The target was an SH3 domain-containing protein from Actinomycetes, or possibly one domain of it. The site, formed by strands, loops and a little helix, was engaged by an antibody Fv, whose VH and VL chains are numbered sequentially here.

Target sequence: MFVLTCDHQIPNRPPLRVEVDDEVVVEHRTSDWPEFVFVTAYKGSGWVPARHLAIDGNTATVIRPYDTTELAARVGERVERIHNDAQSGWSWCRNDRGEEGWVPNRSLDQLN

Starting Fv: VH: QVQLQQSGAELVKPGASVKLSCKASGYTFTYYSIHWVKQRPGQGLEWIGEIKPESGKTNYNQIFEGKATLTVDKSSTTAYLQLSSLTSEDSAVYYCARNTFPTSVMEYWGQGTSVTVSS VL: DIVMTQSPSSLTVTAGEKVTMTCKSSQSLFDDFYDSNFLTWYQQIPGQPPKLLIYWASNRLSGVPDRFTGSGSGTDFTLTISSVQAEDLAVYYCQNNNSKPLTFGVGTKLELK

Predicted starting complex, target first:
Amino acid sequence: MFVLTCDHQIPNRPPLRVEVDDEVVVEHRTSDWPEFVFVTAYKGSGWVPARHLAIDGNTATVIRPYDTTELAARVGERVERIHNDAQSGWSWCRNDRGEEGWVPNRSLDQLN
Amino acid sequence: QVQLQQSGAELVKPGASVKLSCKASGYTFTYYSIHWVKQRPGQGLEWIGEIKPESGKTNYNQIFEGKATLTVDKSSTTAYLQLSSLTSEDSAVYYCARNTFPTSVMEYWGQGTSVTVSS
Amino acid sequence: DIVMTQSPSSLTVTAGEKVTMTCKSSQSLFDDFYDSNFLTWYQQIPGQPPKLLIYWASNRLSGVPDRFTGSGSGTDFTLTISSVQAEDLAVYYCQNNNSKPLTFGVGTKLELK
């Protein structure tokens, strides 16, 4: 079990899900998360870890699936960590209502 | 909460087809894959295949190609397994299951549908 | 296809005993991208659907008792029950989640005497 050490607010942008072999446009944007690139696909846009992509200039092919859904949470809230993506610095978590999504590792502390 | 509600038991004749349903609720249907698993009486589990509801893309275990067809209806959040040219070898319980992101680990299971093929 | 070999096929034990069962895969289940072994353990109580116990070889699902421990890597995996309870009477299946088809082992049946 993990606990939020600060609030996690989520973007208003709808979640983007990409599947292997999807083609995306890579947009050069500056962010606080150096492992991420901003992509645009036919079905939407969002931040995807670069290692999930085979990037060729301004386009990329998805080589591993990704879901940009984030889990909104308040400080002190407890979540189950399902998957820690240490390279991106985010963890896929589940709250007590069964909702799932990414939470930054810097906002999580392990309970004993 | 996540639920997968499967259709009722089927008693069918050899050579017929049957279409089994798996109604999903409690989550966003298009965000997760639906897997299908076969279990013959007193036997182990066999992975039939999966379907990704958003795209309709499927992956089949090759031993079920030509036997099984996976489809979805996004508007009713229902996945389907169609079995064709039924034989006694198709008599089994059939389960649907939903994965857990980011992998194909099957966390949530339906209650199973019994298919009996008898002459 | 990855072949999953489980042993033993059955075990008969007294409540409170430690139980160990094995699962071997014909290929490594280690995934370089996720730095994890993609091996899953399920419990199937008679008359019920399978239930997820352990994913990625050693991760216990929330609500699964801590007497269940998954271990191993590569091709060799173990499920251990440190003190068997009456409710643990079931068949235990391992599954390859590394590559499709997502093959299962034939199961290990646990019985209590």

In the starting model, VH Phe101 of CDR-H3 lay against the target's Tyr66, Asp67, Trp92 and Trp102. Nearby, the target's His83 was surrounded by VH Pro102, VL Tyr34 and VL Trp56. CDR-H1 reached the target's Arg17 and Glu100, while CDR-L1 met its Arg51, His52 and Arg64. All structures and effects on binding described here were computed, not measured. Each trial was built on the incumbent, the best design up to that point, and compared with it.

The first trial was VH Tyr32→Thr + VH Pro102→Ser, and its predicted outcome was a large loss of binding. Tyr32, in CDR-H1, had hydrogen-bonded to the target's Glu100, and Pro102, in CDR-H3, had rested on His83. The variant could not be placed reliably on the target. Threonine has less reach than tyrosine, and serine lacks proline's nonpolar ring and backbone restraint, so either might have been responsible. The starting design stayed.

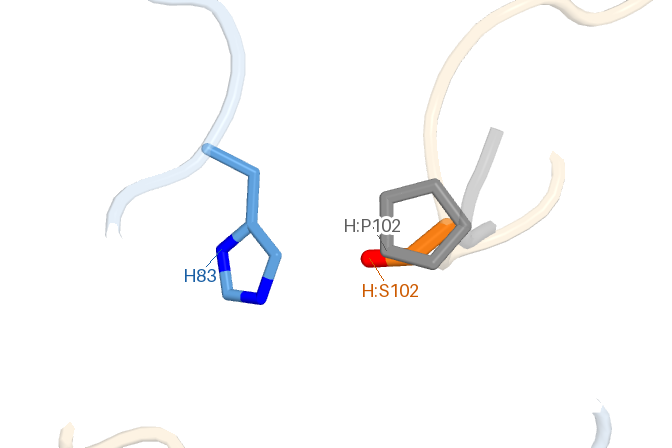
VH Pro102→Ser beside the target's His83, with the variant overlaid on the earlier pose, the old side chain in gray, the new one in orange and the target in blue. In every panel, a dashed line is a polar contact in that particular model; the text counts only contacts that most of the models share.

With VH Ser55→Lys, the complex was predicted to be more stable. This CDR-H2 serine had made no persistent contact, whereas the longer, positively charged lysine formed a salt bridge with the target's Asp22. Its neighbour VH Glu54 also paired with the target's Lys43. Charge complementarity was the likely source of the gain, and the variant became the incumbent.

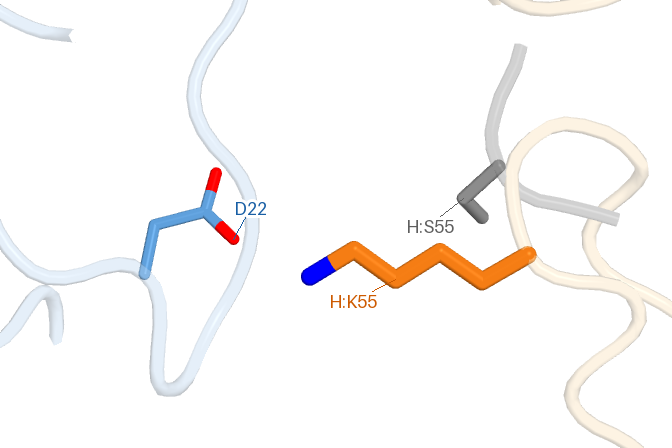
VH Ser55→Lys with the target's Asp22.

Applied next door, VH Glu54→Gln was predicted to be neutral for binding. The uncharged amide gave up the salt bridge to the target's Lys43 and found no other partner. Elsewhere, VH Tyr32 regained its hydrogen bond to the target's Glu100, while VH Arg98 came near the like-charged Arg94. The Lys43 pairing appeared dispensable, and the incumbent stood.

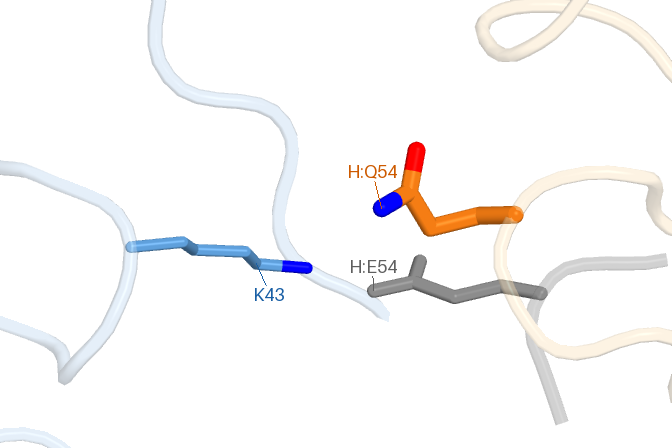
VH Glu54→Gln with the target's Lys43.

The VH Phe101→Glu variant was likely to bind far more loosely than the incumbent. The CDR-H3 phenyl ring had nestled among the target's Tyr66, Asp67, Trp92 and Trp102, and with glutamate there, no dependable pose emerged. A carboxylate would presumably be costly to bury among aromatic rings, especially beside an aspartate. The substitution was discarded.

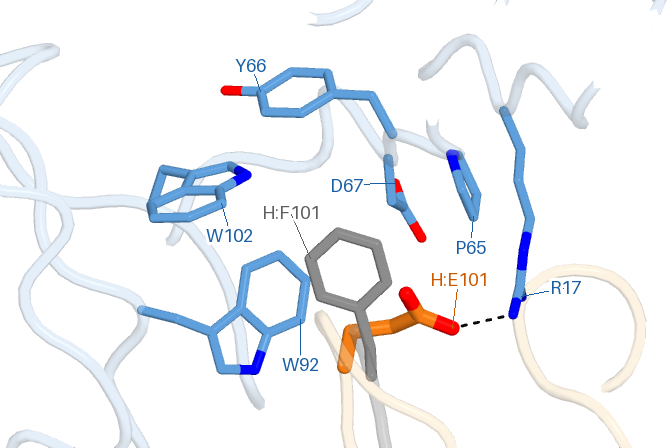
VH Phe101→Glu amid the target's Arg17, Pro65, Tyr66, Asp67, Trp92 and Trp102.

VH Thr103→Ile was a keeper, with much better predicted binding. The CDR-H3 threonine had not engaged the target consistently, but isoleucine made a hydrophobic contact with the target's Ile82. VH Phe101 also gained a backbone hydrogen bond to the target's Trp92, VH Pro102 settled against that same tryptophan, and VH Tyr32 hydrogen-bonded to Arg17. Replacing a hydroxyl with hydrocarbon seemed to have seated the whole loop better. This became the incumbent.

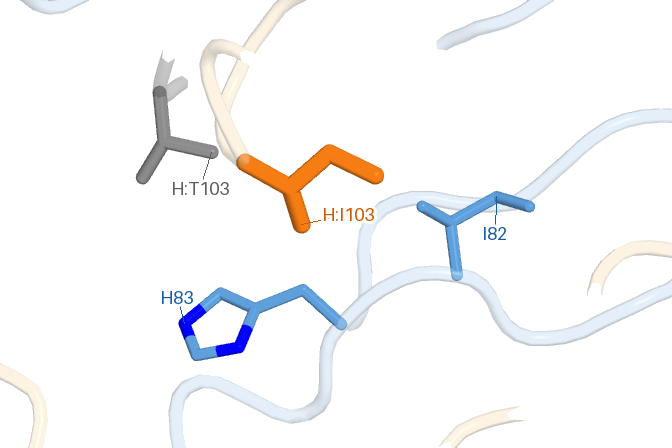
VH Thr103→Ile with the target's Ile82 and His83.

Built from that design, VH Tyr31→Phe was modelled as neither a stronger nor a weaker binder. Both CDR-H1 rings lay against the target's Arg17, and the backbone hydrogen bond to it survived. Phenylalanine also touched Asp67, while VH Tyr32 lost its hydrogen bond to Arg17. The hydroxyl at position 31 apparently mattered little, and the change was not kept.

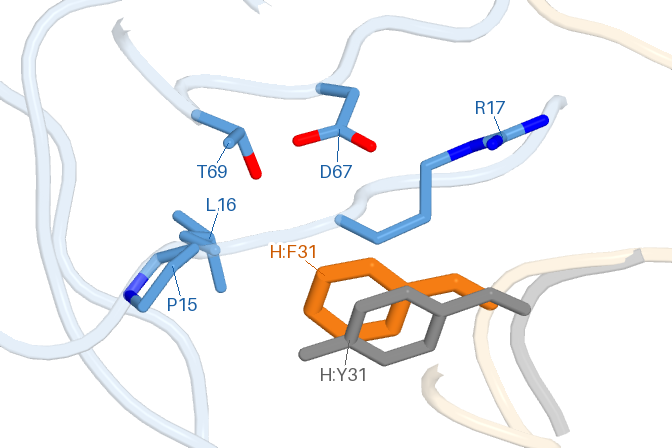
VH Tyr31→Phe near the target's Pro15, Leu16, Arg17, Asp67 and Thr69.

The computed outcome of VH Ile103→Thr + VL Asn98→Leu was a large loss of binding. The contact with the target's Ile82 disappeared, as did the Phe101 backbone bond and the Pro102 contact with Trp92. VL position 98, in CDR-L3, had no lasting hold on the target as either residue. Since position 103 had already been tested alone, its reversal was the probable cause, though the leucine's own effect remained unknown. The incumbent stayed.

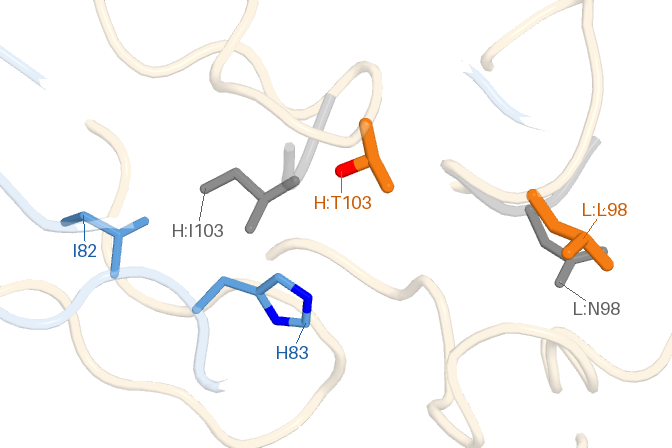
VH Ile103→Thr + VL Asn98→Leu, with the target's Ile82 and His83.

Once the Fv acquired VH Glu54→Arg + VH Ser104→Asp, the complex was expected to be more stable. Glu54 had by then lost its target partner, and arginine joined VH Lys55 in pairing with the target's Asp22. Position 104, in CDR-H3, made no regular contact before or after. Turning a negative charge positive beside an acidic patch offered the readiest explanation, but neither substitution was tested alone. Both were carried into the new incumbent.

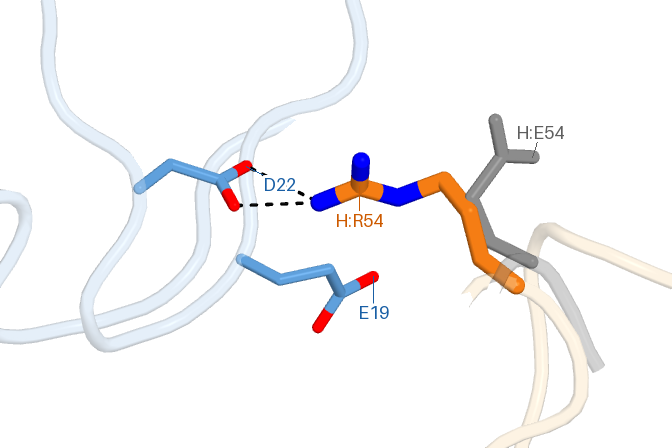
VH Glu54→Arg with the target's Glu19 and Asp22.

At the end of CDR-H3, VH Tyr108→Phe was predicted to have no real effect on binding. Tyrosine had only grazed the target's Arg94 and Glu100, and phenylalanine still brushed Arg94. So peripheral a hydroxyl probably had little to contribute, and the incumbent was unchanged.

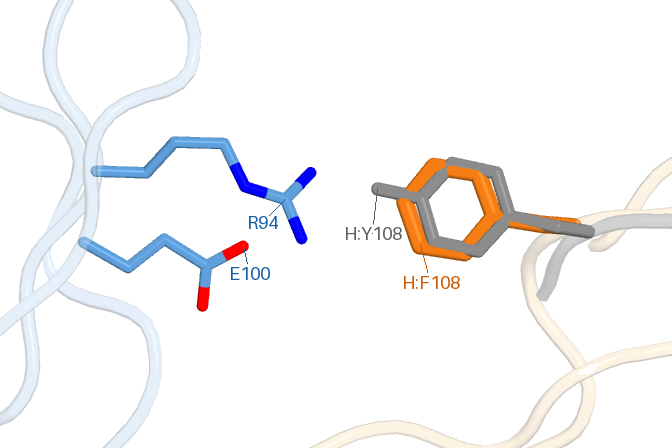
VH Tyr108→Phe near the target's Arg94 and Glu100.

VH Phe101→Met + VL Asp31→Asn was likely a looser binder than the incumbent. Methionine kept the backbone bond to the target's Trp92 but lay against Pro65, abandoning the ring's contacts with Arg17, Tyr66, Asp67, Trp92 and Trp102. In CDR-L1, asparagine lost the aspartate's salt bridge to Arg64. VH Pro102 picked up the target's Trp102, and VH Ile103 reached His83 as VL Tyr34 left it. Either the missing ring or the missing charge could have explained the decline, and neither change was retained.

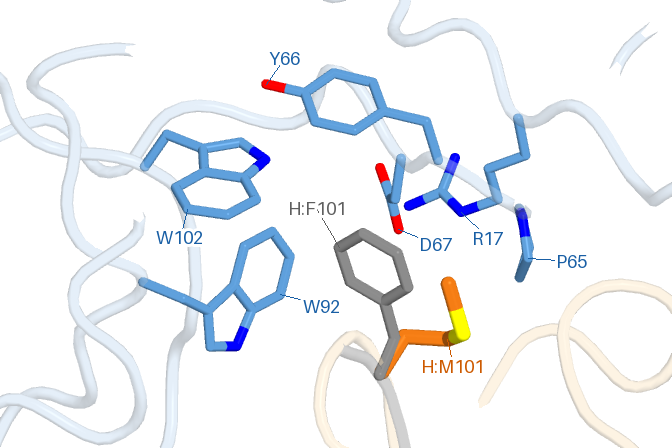
VH Phe101→Met amid the target's Arg17, Pro65, Tyr66, Asp67, Trp92 and Trp102.

VH Lys57→Arg brought no predicted gain or loss. Both residues at this CDR-H2 position formed a salt bridge with the target's Asp21, and VH Arg54 additionally leaned against Glu19 in the variant. Either kind of positive group seemed to serve, so lysine stayed.

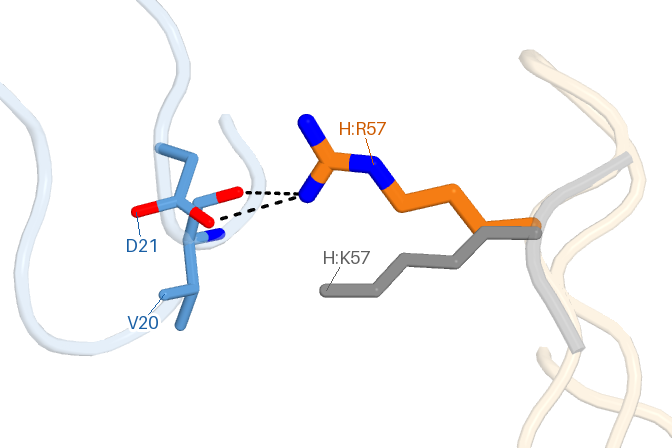
VH Lys57→Arg with the target's Val20 and Asp21.

Made from the same incumbent, VL Phe33→Glu was modelled as the weaker binder. The CDR-L1 phenylalanine had lain across the target's Arg51, His52 and Arg64, with a backbone hydrogen bond to Arg51. Glutamate formed salt bridges with both arginines and still lay against Arg64, but lost the other contacts. VL Asp31 also lost its own bridge to Arg64, while VH Arg54 touched Glu19. The new ion pairs, one merely displacing another, apparently did not repay the loss of a broad aromatic face. The variant was dropped.

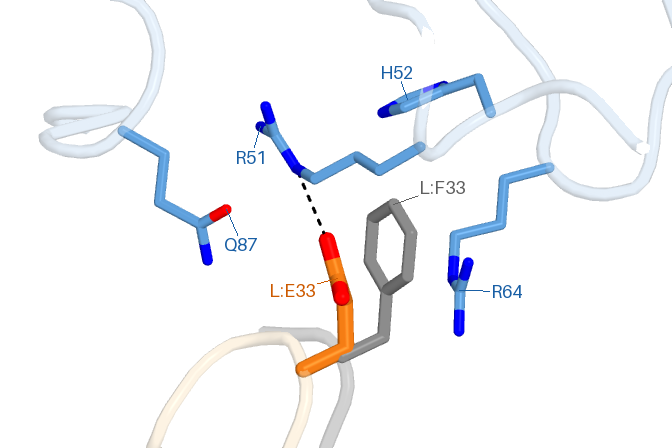
VL Phe33→Glu with the target's Arg51, His52, Arg64 and Gln87.

The predicted outcome of VH Phe101→Tyr + VL Tyr34→Phe was a loss of binding. Tyr101 preserved the phenylalanine's contacts and added a hydrogen bond to the backbone of the target's Asp67. Phe34, in CDR-L1, still rested on His83, and VH Arg54 again touched Glu19. The contacts did not explain the loss, nor could it be assigned to either substitution. The incumbent held.

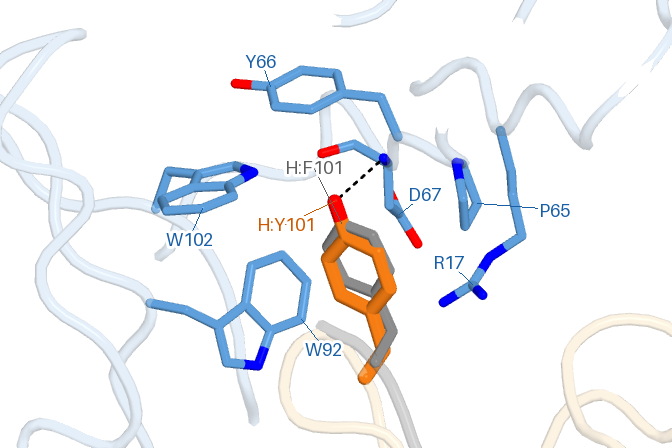
VH Phe101→Tyr amid the target's Arg17, Pro65, Tyr66, Asp67, Trp92 and Trp102.

With VH Tyr32→Phe, the complex was expected to be about as stable as before. The hydrogen bond to the target's Arg17 went, but the ring stayed against that arginine. This suggested that the hydroxyl was expendable as long as the ring remained. The incumbent kept its tyrosine.

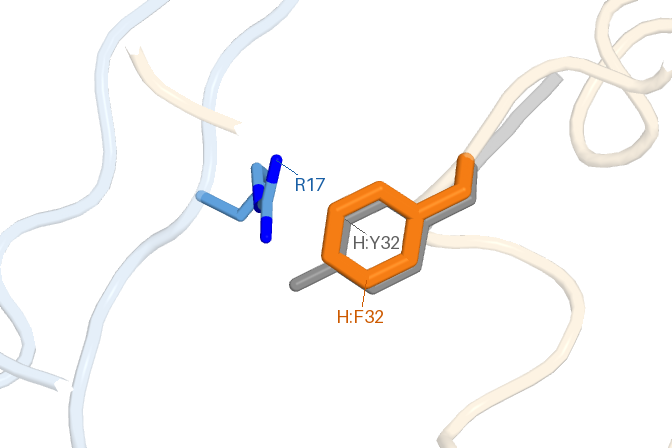
VH Tyr32→Phe with the target's Arg17.

VH Tyr108→Asn was predicted to be neutral for binding. The smaller residue lost even the glancing contacts with the target's Arg94 and Glu100. Together with the phenylalanine result, this implied that the position contributed little, and the substitution was not adopted.

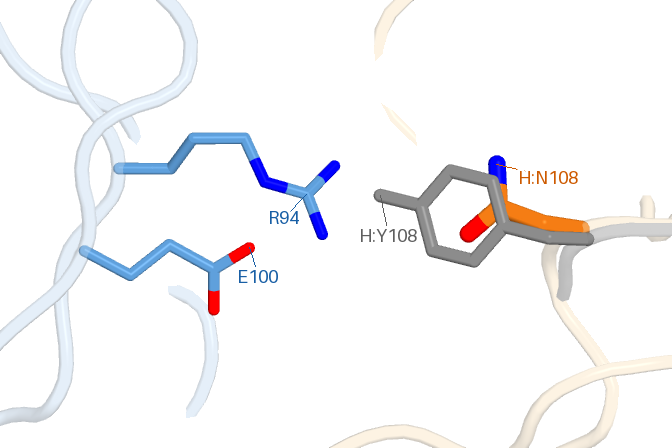
VH Tyr108→Asn near the target's Arg94 and Glu100.

The best design overall therefore carried VH Glu54→Arg + VH Ser55→Lys + VH Thr103→Ile + VH Ser104→Asp, with VL unchanged. Its interface was modelled with confidence, and it was predicted to bind far better than the starting Fv.

Final Fv: VH: QVQLQQSGAELVKPGASVKLSCKASGYTFTYYSIHWVKQRPGQGLEWIGEIKPRKGKTNYNQIFEGKATLTVDKSSTTAYLQLSSLTSEDSAVYYCARNTFPIDVMEYWGQGTSVTVSS VL: DIVMTQSPSSLTVTAGEKVTMTCKSSQSLFDDFYDSNFLTWYQQIPGQPPKLLIYWASNRLSGVPDRFTGSGSGTDFTLTISSVQAEDLAVYYCQNNNSKPLTFGVGTKLELK

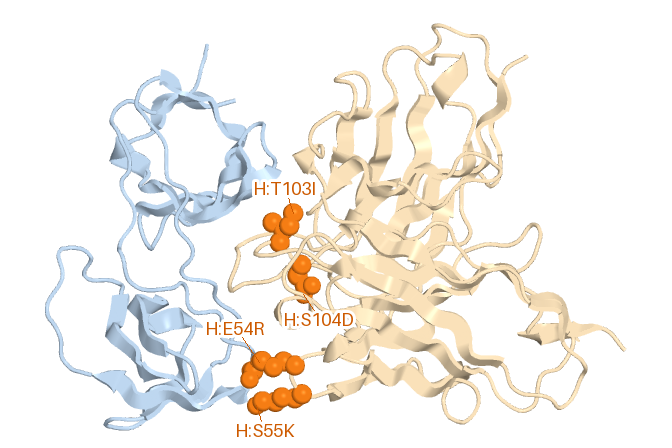
The whole final complex, with the target in pale blue, the Fv in pale orange and the side chains that differ from the start as orange spheres.

Against this target, the predictions favored a hydrophobic CDR-H3 tip: phenylalanine at VH 101 among the target's Tyr66, Trp92 and Trp102, and isoleucine at VH 103 against Ile82, with Pro102 retained between them. They also favored positive side chains in CDR-H2 facing Asp21 and Asp22, most clearly at VH 55, probably at 54, and with lysine or arginine equally acceptable at 57. An aromatic ring was preferred at VL 33 over Arg51, His52 and Arg64. Tyrosine or phenylalanine served at VH 31 and 32 beside Arg17, and VH 108 was permissive. The changes to avoid were threonine at VH 103 and glutamate in place of the ring at VH 101 or VL 33, even where, as at VL 33, it offered new salt bridges.